The target is tail assembly protein Gp24 from Mycobacterium phage L5.

Target sequence: MTNVFTIDAFREEVKKKYAPVLIGLSDDVTVELKPLLKLGQKAREAVVEVFKEFADIPDLEEDDDDELVDEYSLQVCDIIAKAFRLIATKPKKLIAALDEEPDPRIRAELYAAVLNTWKRETQLGEAAPSPS

Starting nanobody, numbered sequentially along the chain: QVQLQESGGGLVQAGGSLRLSCTTSGFTFKPIALSWFRQAPGEEREFVGAIRWSGGRTDYADSVKGRFTISRDNAKNTFYLQMNSLKTEDTAVYYCAARESFSLSFRAPPDYWGQGTQVTVSS

Computed backbone of the complex, before any changes:
């Protein structure tokens, strides 16, 4: 058995680095998130600054009351929305769909789930794990 | 590819001190949190402590508060676990770990793990 590497196989591997991350909203509606490699330098730097803002917010304390937790959750949504405006091709549509969730804590978790999926998928430029 | 590598494990007498290091590489984005876990034989892996990459906020398991300290050197992509006043029950394999994913919980599960380093505390 001979190991033969083909240009077509290389092409498909390289193309994965540039593939958008697809987020299904409802009823066949899909929004694209640009992969990191398709962001311009200015946009990439702005995304890094959003992630730093994220990492800098204080954690909730165990005994914080519900009102403070709700405010914190909405702040998280606002920070993540800045990233969506940089990476999504239709950020208003994505944000509107996520904002249909009335509970601030669940909404923040939905925002986080989308962003975390993008972060995981966009690192394919160095290691591209299969979806399964 | 993300890699985490522990070092500094070994044998130490009870009451002694040991410093573990974890060198990180391969992150496309800086991790949100860096953490230490440990696992004694026949037990589940348990949280030891964490440090938020930005801002330096730390959190520790009750069993190690006041004895263990986490610090980091971002210029060297390395973070540390300083273990003082060691007890025989601190004997375990120690793992460094990193979380890139956002979560409202500081102790949310890590996304990446190191291979572990053995710490043995003798009486």
């Amino acid at each position: 058995m001979t190991n033969v590497f083909t240009i077509d196989a290389f092409r498909e591997e390289v193309k994965k680095k540039y593939a958008p991350v697809l987020i299904g909203l409802s009823d066949d509606v899909t929004v694209e998130l640009k992969p990191l490699l398709k962001l311009g330098q200015k946009a990439r730097e702005a995304v890094v600054e959003v992630f730093k803002e994220f990492a800098d917010i204080p954690d909730l304390e165990e005994d914080d009351d519900d009102e403070l937790v709700d405010e914190y959750s909405l702040q998280v949504c606002d920070i993540i929305a800045k990233a969506f405006r940089l990476i999504a091709t239709k950020p208003k549509k994505l944000i509107a769909a996520l904002d249909e969730e009335p509970d601030p804590r669940i909404r923040a978790e939905l925002y986080a789930a989308v962003l975390n999926t993008w972060k995981r998928e966009t690192q394919l430029g160095e290691a591209a794990p299969s979806p399964s | 590819q993300v890699q985490l590598q522990e070092s500094g494990g070994g044998l130490v007498q009870a009451g002694g001190s040991l410093r573990l290091s974890c060198t990180t590489s391969g992150f496309t984005f800086k991790p949100i949190a860096l953490s230490w876990f440990r696992q004694a034989p026949g037990e589940e892996r348990e949280f030891v402590g964490a440090i938020r990459w930005s801002g330096g906020r730390t959190d520790y398991a009750d069993s190690v508060k006041g004895r263990f300290t986490i610090s980091r050197d971002n210029a060297k992509n390395t973070f540390y676990l300083q273990m003082n006043s060691l007890k025989t029950e601190d004997t375990a394999v120690y793992y460094c770990a990193a979380r890139e994913s956002f979560s409202l919980s500081f102790r949310a599960p890590p996304d990446y793990w190191g291979q572990g380093t053995q710490v043995t505390v003798s009486s």

Every structure described here, and every gain, loss or unchanged result, is computed rather than measured.

## Round 1

The starting nanobody has no reliable pose on the target, so its CDR1 residues F27 and F29 have no assignable partners. Does F27K/F29L cost us any predicted binding?

Prediction: No cost, but the design fares just as poorly. It still finds no dependable placement, and the starting design remains the current lead.

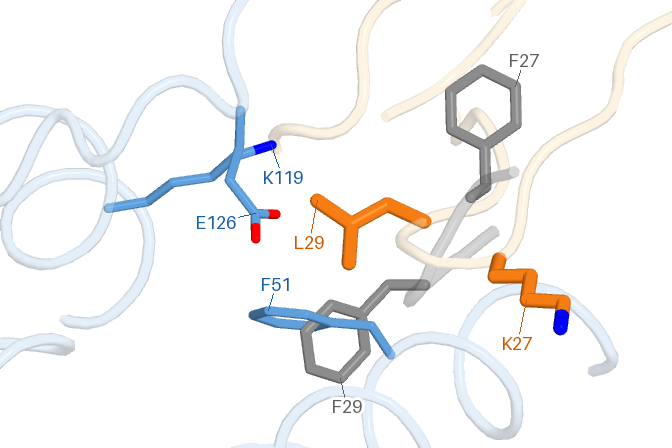
F27K/F29L near target F51, K119 and E126, with the old binder laid onto the new pose, old side chains gray, new ones orange and target residues blue. Throughout, dashed lines are the polar contacts of just the one model drawn; the description keeps to bonds found in a majority of the models.

## Round 2

Binder I32 in CDR1 and R52 in CDR2 likewise lack defined contacts. If the current lead acquires I32L/R52K, which direction does modelled binding move?

Prediction: Upward, most likely, though only slightly. The pose stays uncertain, so no contact explains the gain. Both replacements are carried forward.

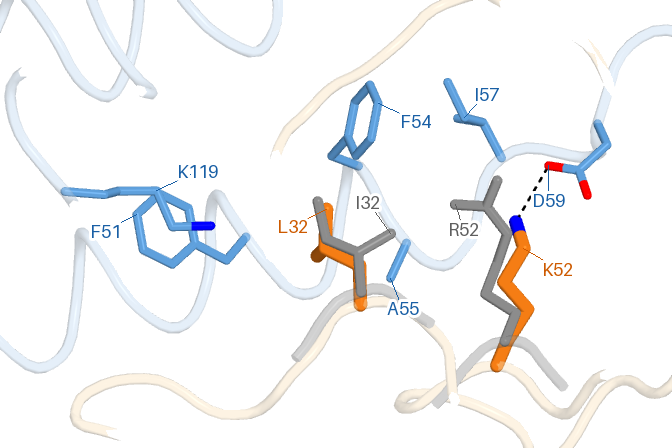
I32L/R52K with target F51, F54, A55 and D59.

## Round 3

Binder T28 in CDR1 and W53 and S54 in CDR2 have no established partners. True or false: T28F/W53Y/S54H weakens predicted binding.

Prediction: False, the nanobody is expected to bind more strongly, and all three replacements are kept. A credible pose appears, with binder F28 against target L36 and R44, and binder H54 against target K52 and A55. Binder Y53 makes no lasting contact. The added rings may supply useful packing surface, but no single replacement can be credited.

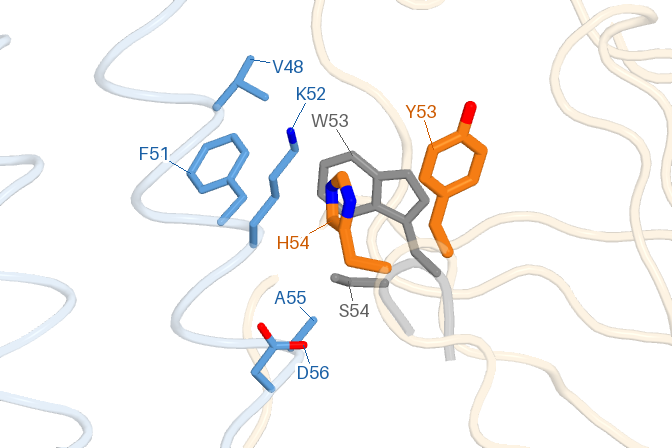
W53Y/S54H with target V48, F51, K52, A55 and D56.

## Round 4

Binder F28 rests on target L36 and R44, and binder H54 on target K52 and A55, while binder K52 forms a salt bridge with target D59. Does F28T/K52R/H54S cost us anything?

Prediction: Yes, computed binding is lost, and the current lead stays. Restoring these three starting residues leaves the pose uncertain again, which suggests that at least one of the residues removed helps seat the binder.

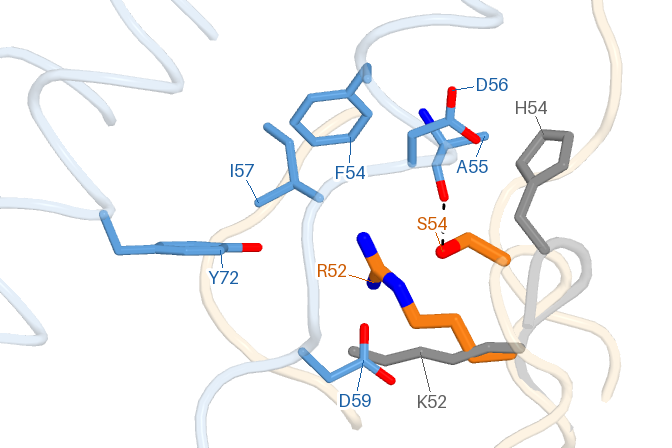
K52R/H54S near target F54, A55, D56 and D59, with the old binder laid onto the new pose.

## Round 5

Binder A33 in CDR1 has no consistent contact with the target. Supposing the current lead acquires A33E, which way does modelled binding go?

Prediction: Upward, most likely, and A33E is kept. Binder E33 sits close to target D59, where like charges should repel, so its own contact does not explain the gain. Changes elsewhere may matter more: binder L104 reaches target S73 and binder F106 reaches target E62. Meanwhile, binder F29 leaves target V47 and V48, and binder R57 loses its salt bridge to target D59.

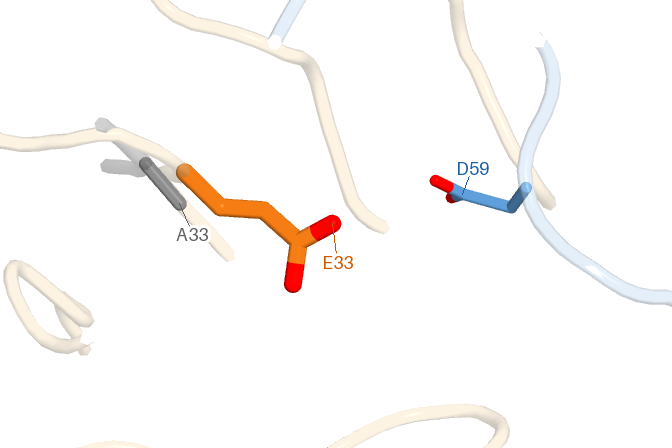
A33E with target D59.

## Round 6

Binder H54 in CDR2 lies against target K52. True or false: H54S makes the nanobody a weaker predicted binder.

Prediction: True, it is expected to weaken, so H54 stays. Serine still touches target K52, but binder F102 in CDR3 gives up target F51, L115 and K119 and meets V76 instead. The larger histidine may help hold the binder in an orientation that seats F102 well.

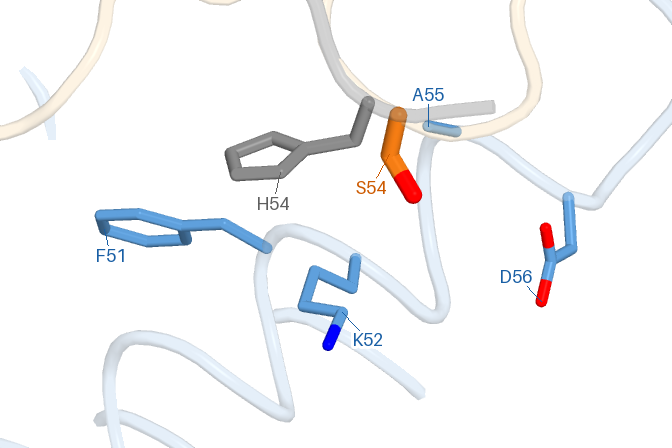
H54S with target F51, K52, A55 and D56.

## Round 7

Binder L32 in CDR1 makes hydrophobic contact with target F54. Does L32D cost us anything in binding to the target?

Prediction: Yes, modelled binding falls, and L32 stays. The aspartate finds no steady partner and the pose shifts, separating binder K52 from target D59 and binder F102 from target F51. A short, charged side chain probably suits this aromatic surface poorly, since burying it would strip away its water.

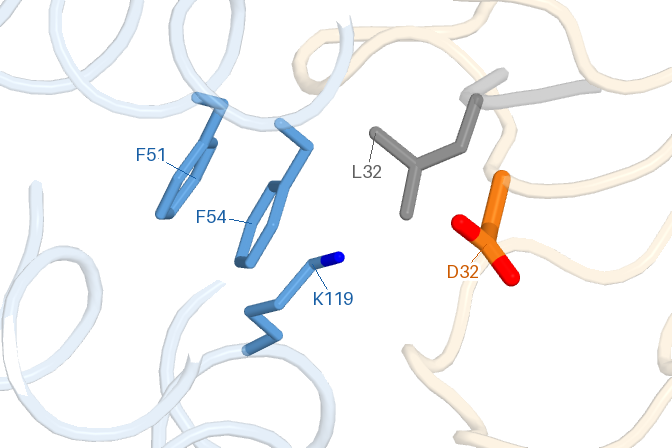
L32D with target F51, F54 and K119.

## Round 8

Binder K52 pairs with target D59, and binder H54 touches target K52. In CDR3, binder E100 hydrogen-bonds to target Q123 and, through its backbone, to target K119. If the current lead acquires K52R/H54S/E100D, where does predicted binding move?

Prediction: Downward, most likely, so none is kept. In a shifted pose, binder R52 retains the salt bridge and S54 hydrogen-bonds to target D56 and the A55 backbone. Binder D100 keeps only the backbone bond. H54S is unfavorable alone and may contribute, but the effects of the other two cannot be separated.

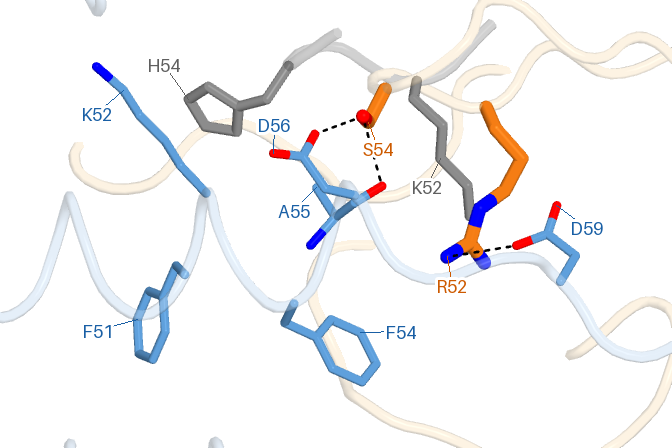
K52R/H54S with target K52, A55, D56 and D59.

## Round 9

Binder L104 in CDR3 sits among target Y72, S73, A108 and E109. True or false: L104N weakens modelled binding.

Prediction: False, predicted binding strengthens, and L104N joins the current lead. The asparagine fits against target Y72, V76 and A108 and hydrogen-bonds to target S73 and the backbone of R105. Binder F106 also gains target L60. An amide of roughly leucine's size probably fills the same space while satisfying polar groups that leucine cannot.

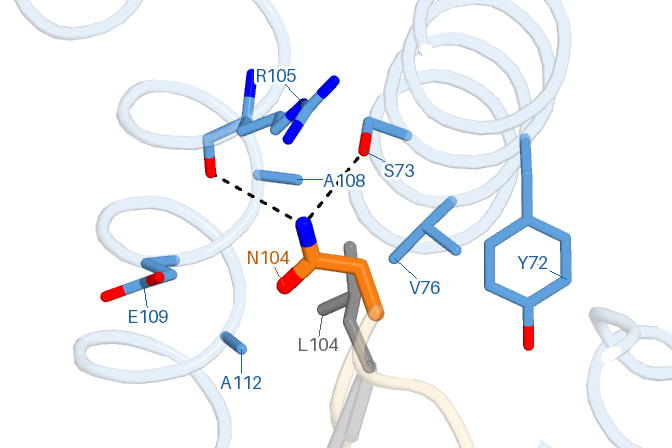
L104N with target Y72, S73, V76, R105 and A108.

## Round 10

Binder F28 touches target L36, Q123 and E126, and binder F29 nestles among target L36, F51, W118, K119 and T122. Binder K52 pairs with target D59. Does F28Y/F29L/K52Y cost us anything?

Prediction: Yes, a great deal of computed binding is lost, and the current lead stands. No reliable pose remains. Removing the positive charge and shrinking a well-enclosed aromatic residue are both plausible causes, but this round cannot apportion blame.

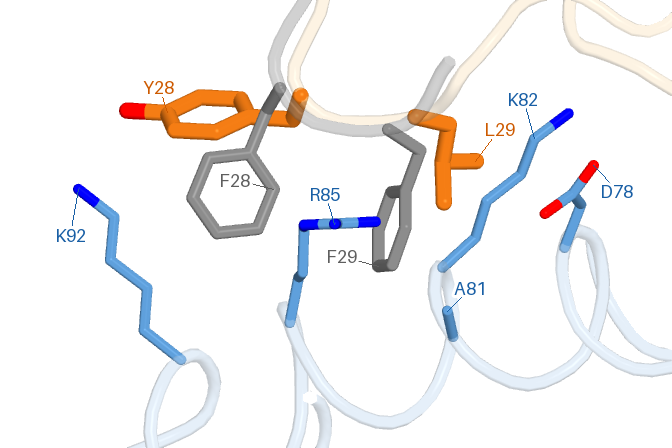
F28Y/F29L near target D78, A81, K82 and R85, with the old binder laid onto the new pose.

## Round 11

Binder F28 lies against target L36, Q123 and E126. In a hypothetical where the current lead acquires F28T alone, which direction does predicted binding move?

Prediction: Probably nowhere; it stays about flat, and F28 is retained. Threonine touches target Q123 and hydrogen-bonds to E126, while binder R57 gains a salt bridge with target D59. These polar contacts may offset the missing ring.

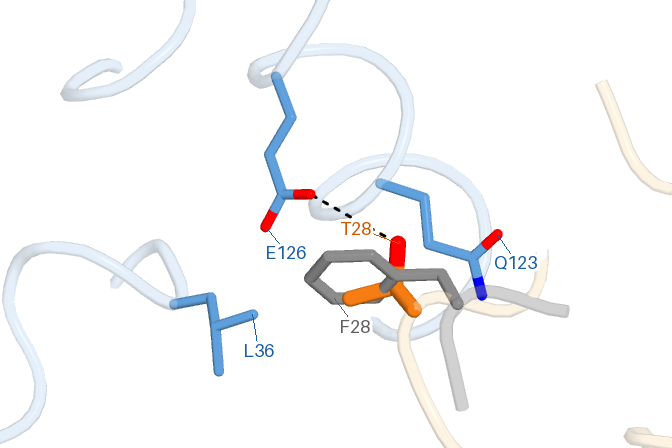
F28T with target L36, Q123 and E126.

## Round 12

Binder F28 spans nonpolar L36 and polar Q123 and E126 on the target. True or false: F28H makes the nanobody a weaker predicted binder.

Prediction: False; modelled binding barely shifts, and the current lead is unchanged. Histidine rests on target L36, Q123 and L124. With phenylalanine, threonine and histidine faring alike, this mixed patch seems to accept varied side chains.

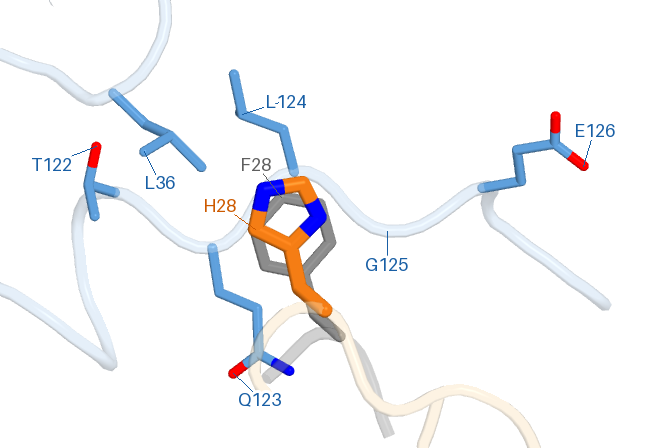
F28H with target L36, Q123, L124 and E126.

## Round 13

Binder F28 contacts target L36, Q123 and E126, while binder F106 in CDR3 lies along the target loop at L60, E61 and E62. Does F28E/F106N cost us anything?

Prediction: Yes, predicted binding drops sharply, and neither is kept. Binder E28 still touches target L36 and Q123. Binder N106 touches target D59 and L60 and hydrogen-bonds to Y72 and the L60 backbone, but leaves E61 and E62. The tolerance at position 28 casts suspicion on F106N, although placing a negative charge near target E126 could also hurt.

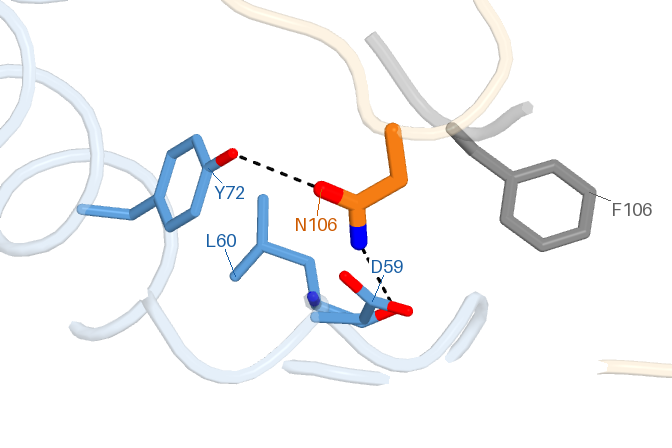
F106N near target D59, L60 and Y72, with the old binder laid onto the new pose.

## Round 14

Binder R57 in CDR2 hydrogen-bonds to the backbone of target D56. If the current lead acquires R57N, which way does computed binding go?

Prediction: Probably nowhere, and R57 stays. Asparagine only grazes target A55 and D56, while binder H54 gains target A55 and binder F102 gains target A112. The arginine's bond seems either to matter little or to be easily compensated.

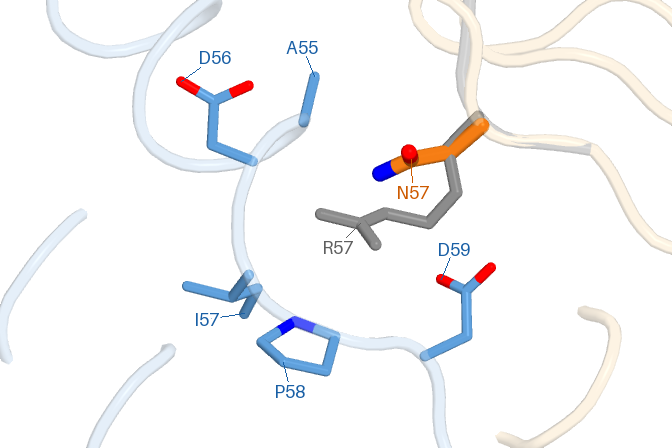
R57N with target A55, D56, I57, P58 and D59.

## Round 15

Binder K52 forms its salt bridge with target D59. True or false: K52N weakens predicted binding.

Prediction: True, the nanobody is expected to bind far more weakly, so K52 stays. The variant has no dependable pose. Asparagine is shorter and neutral, which suggests that a positive charge reaching this acidic target loop helps anchor the whole interface.

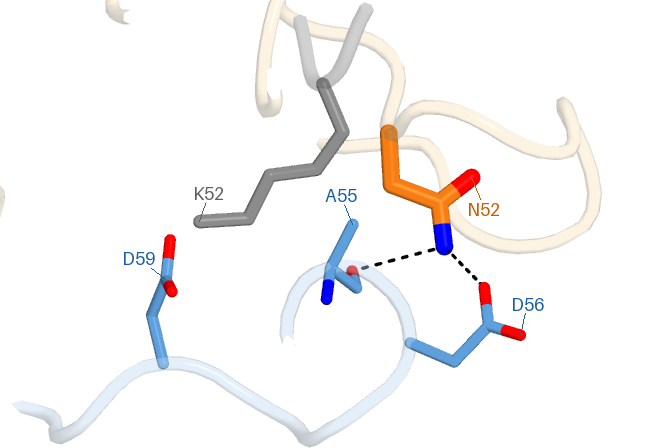
K52N with target A55, D56 and D59.

## Round 16

Binder F102 sits among target F51, F54, I80, L115 and K119, with its backbone hydrogen-bonded to target N116. Binder F28 touches target L36, Q123 and E126, and binder F106 covers target L60 to E62. Does F28N/F102K/F106N cost us anything?

Prediction: Yes, the modelled loss is large, and the current lead stands. The binder no longer settles into a trustworthy pose. Lysine probably suits the largely hydrophobic pocket badly, but three rings disappear together and none is isolated as the cause.

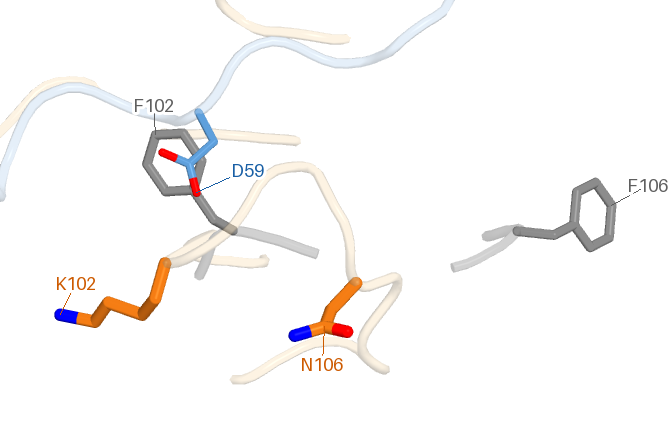
F102K/F106N near target D59, with the old binder laid onto the new pose.

## Round 17

Binder F102 occupies the pocket lined by target F51, F54, I80, L115 and K119. Supposing the current lead acquires F102W, where does predicted binding move?

Prediction: Downward, most likely, and by a wide margin, so F102 stays. Tryptophan keeps target F54 but otherwise meets V76 and A108. The pose shifts, and binder F28 and F29 lose contacts too. The larger ring system probably cannot fit where phenylalanine does, so aromatic character alone seems insufficient.

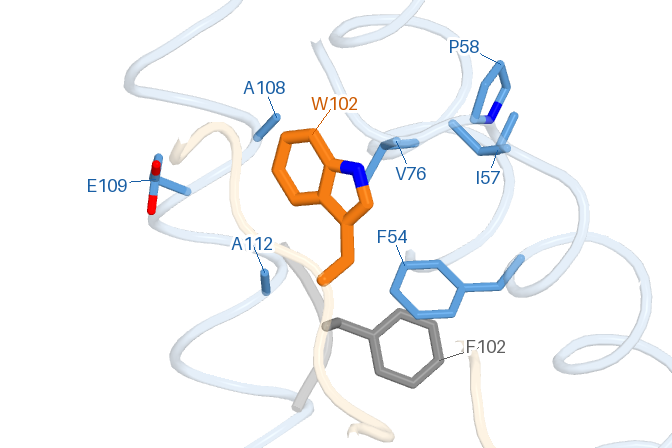
F102W with target F54, V76, A108 and A112.

## Round 18

Binder K52 extends its charged tip to target D59. True or false: K52L makes the nanobody a weaker predicted binder.

Prediction: True, it is modelled as much weaker, and K52 stays. Leucine rests on target A55 and forms no salt bridge. Since both polar asparagine and nonpolar leucine fare badly here, the missing charge is the likeliest explanation.

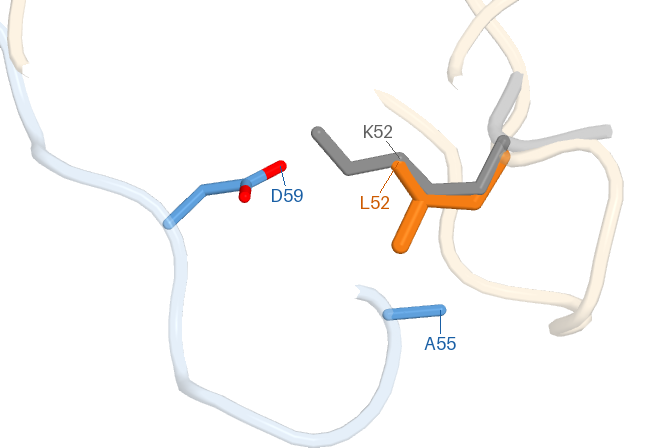
K52L with target A55 and D59.

## Round 19

Binder F106 lies across target L60, E61 and E62. Does F106L cost us anything in binding to the target?

Prediction: Yes, computed binding falls steeply, and F106 stays. Leucine keeps target L60 and E62 but misses E61. Elsewhere, binder F28 loses target Q123 and E126, and binder F29 loses target K119. The small local change hardly explains so large a drop, though the broad, flat ring may help set the binder's overall placement.

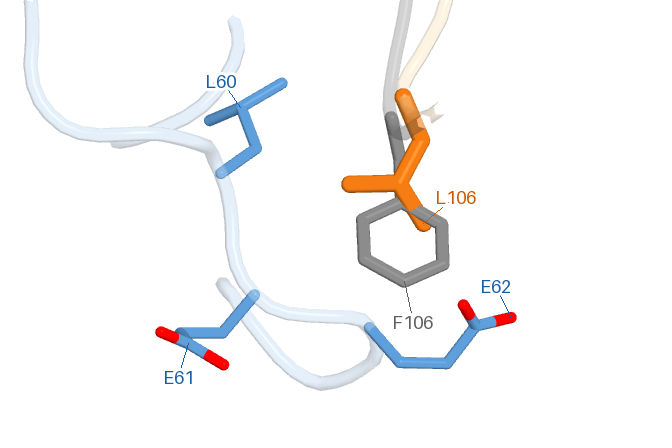
F106L with target L60, E61 and E62.

## What the target wants

The best design overall carries T28F/I32L/A33E/R52K/W53Y/S54H/L104N. It is predicted to be far better than the start, with moderate confidence in its modelled interface.

Final sequence: QVQLQESGGGLVQAGGSLRLSCTTSGFFFKPLELSWFRQAPGEEREFVGAIKYHGGRTDYADSVKGRFTISRDNAKNTFYLQMNSLKTEDTAVYYCAARESFSNSFRAPPDYWGQGTQVTVSS

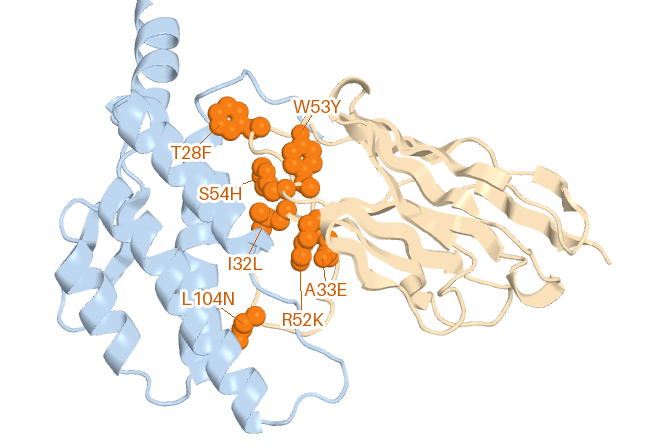
The final complex, with the target pale blue, the binder pale orange and side chains that differ from the start as orange spheres.

The predictions favor a hydrophobic core of binder F29, L32 and F102 against the target helices bearing F51, F54, L115 and W118, although F29 is never tested alone. At the target's acidic loop, they favor binder K52 to pair with D59 and binder F106 to cover L60 to E62. Binder position 104 does better with a hydrogen-bonding asparagine than with leucine, and position 54 with histidine than with serine. Binder E33 is favored for reasons its contacts leave unclear, while positions 28 and 57 allow some variation.

The predictions argue against neutral residues at binder position 52, aspartate at 32, a bulkier ring at 102 and loss of the ring at 106.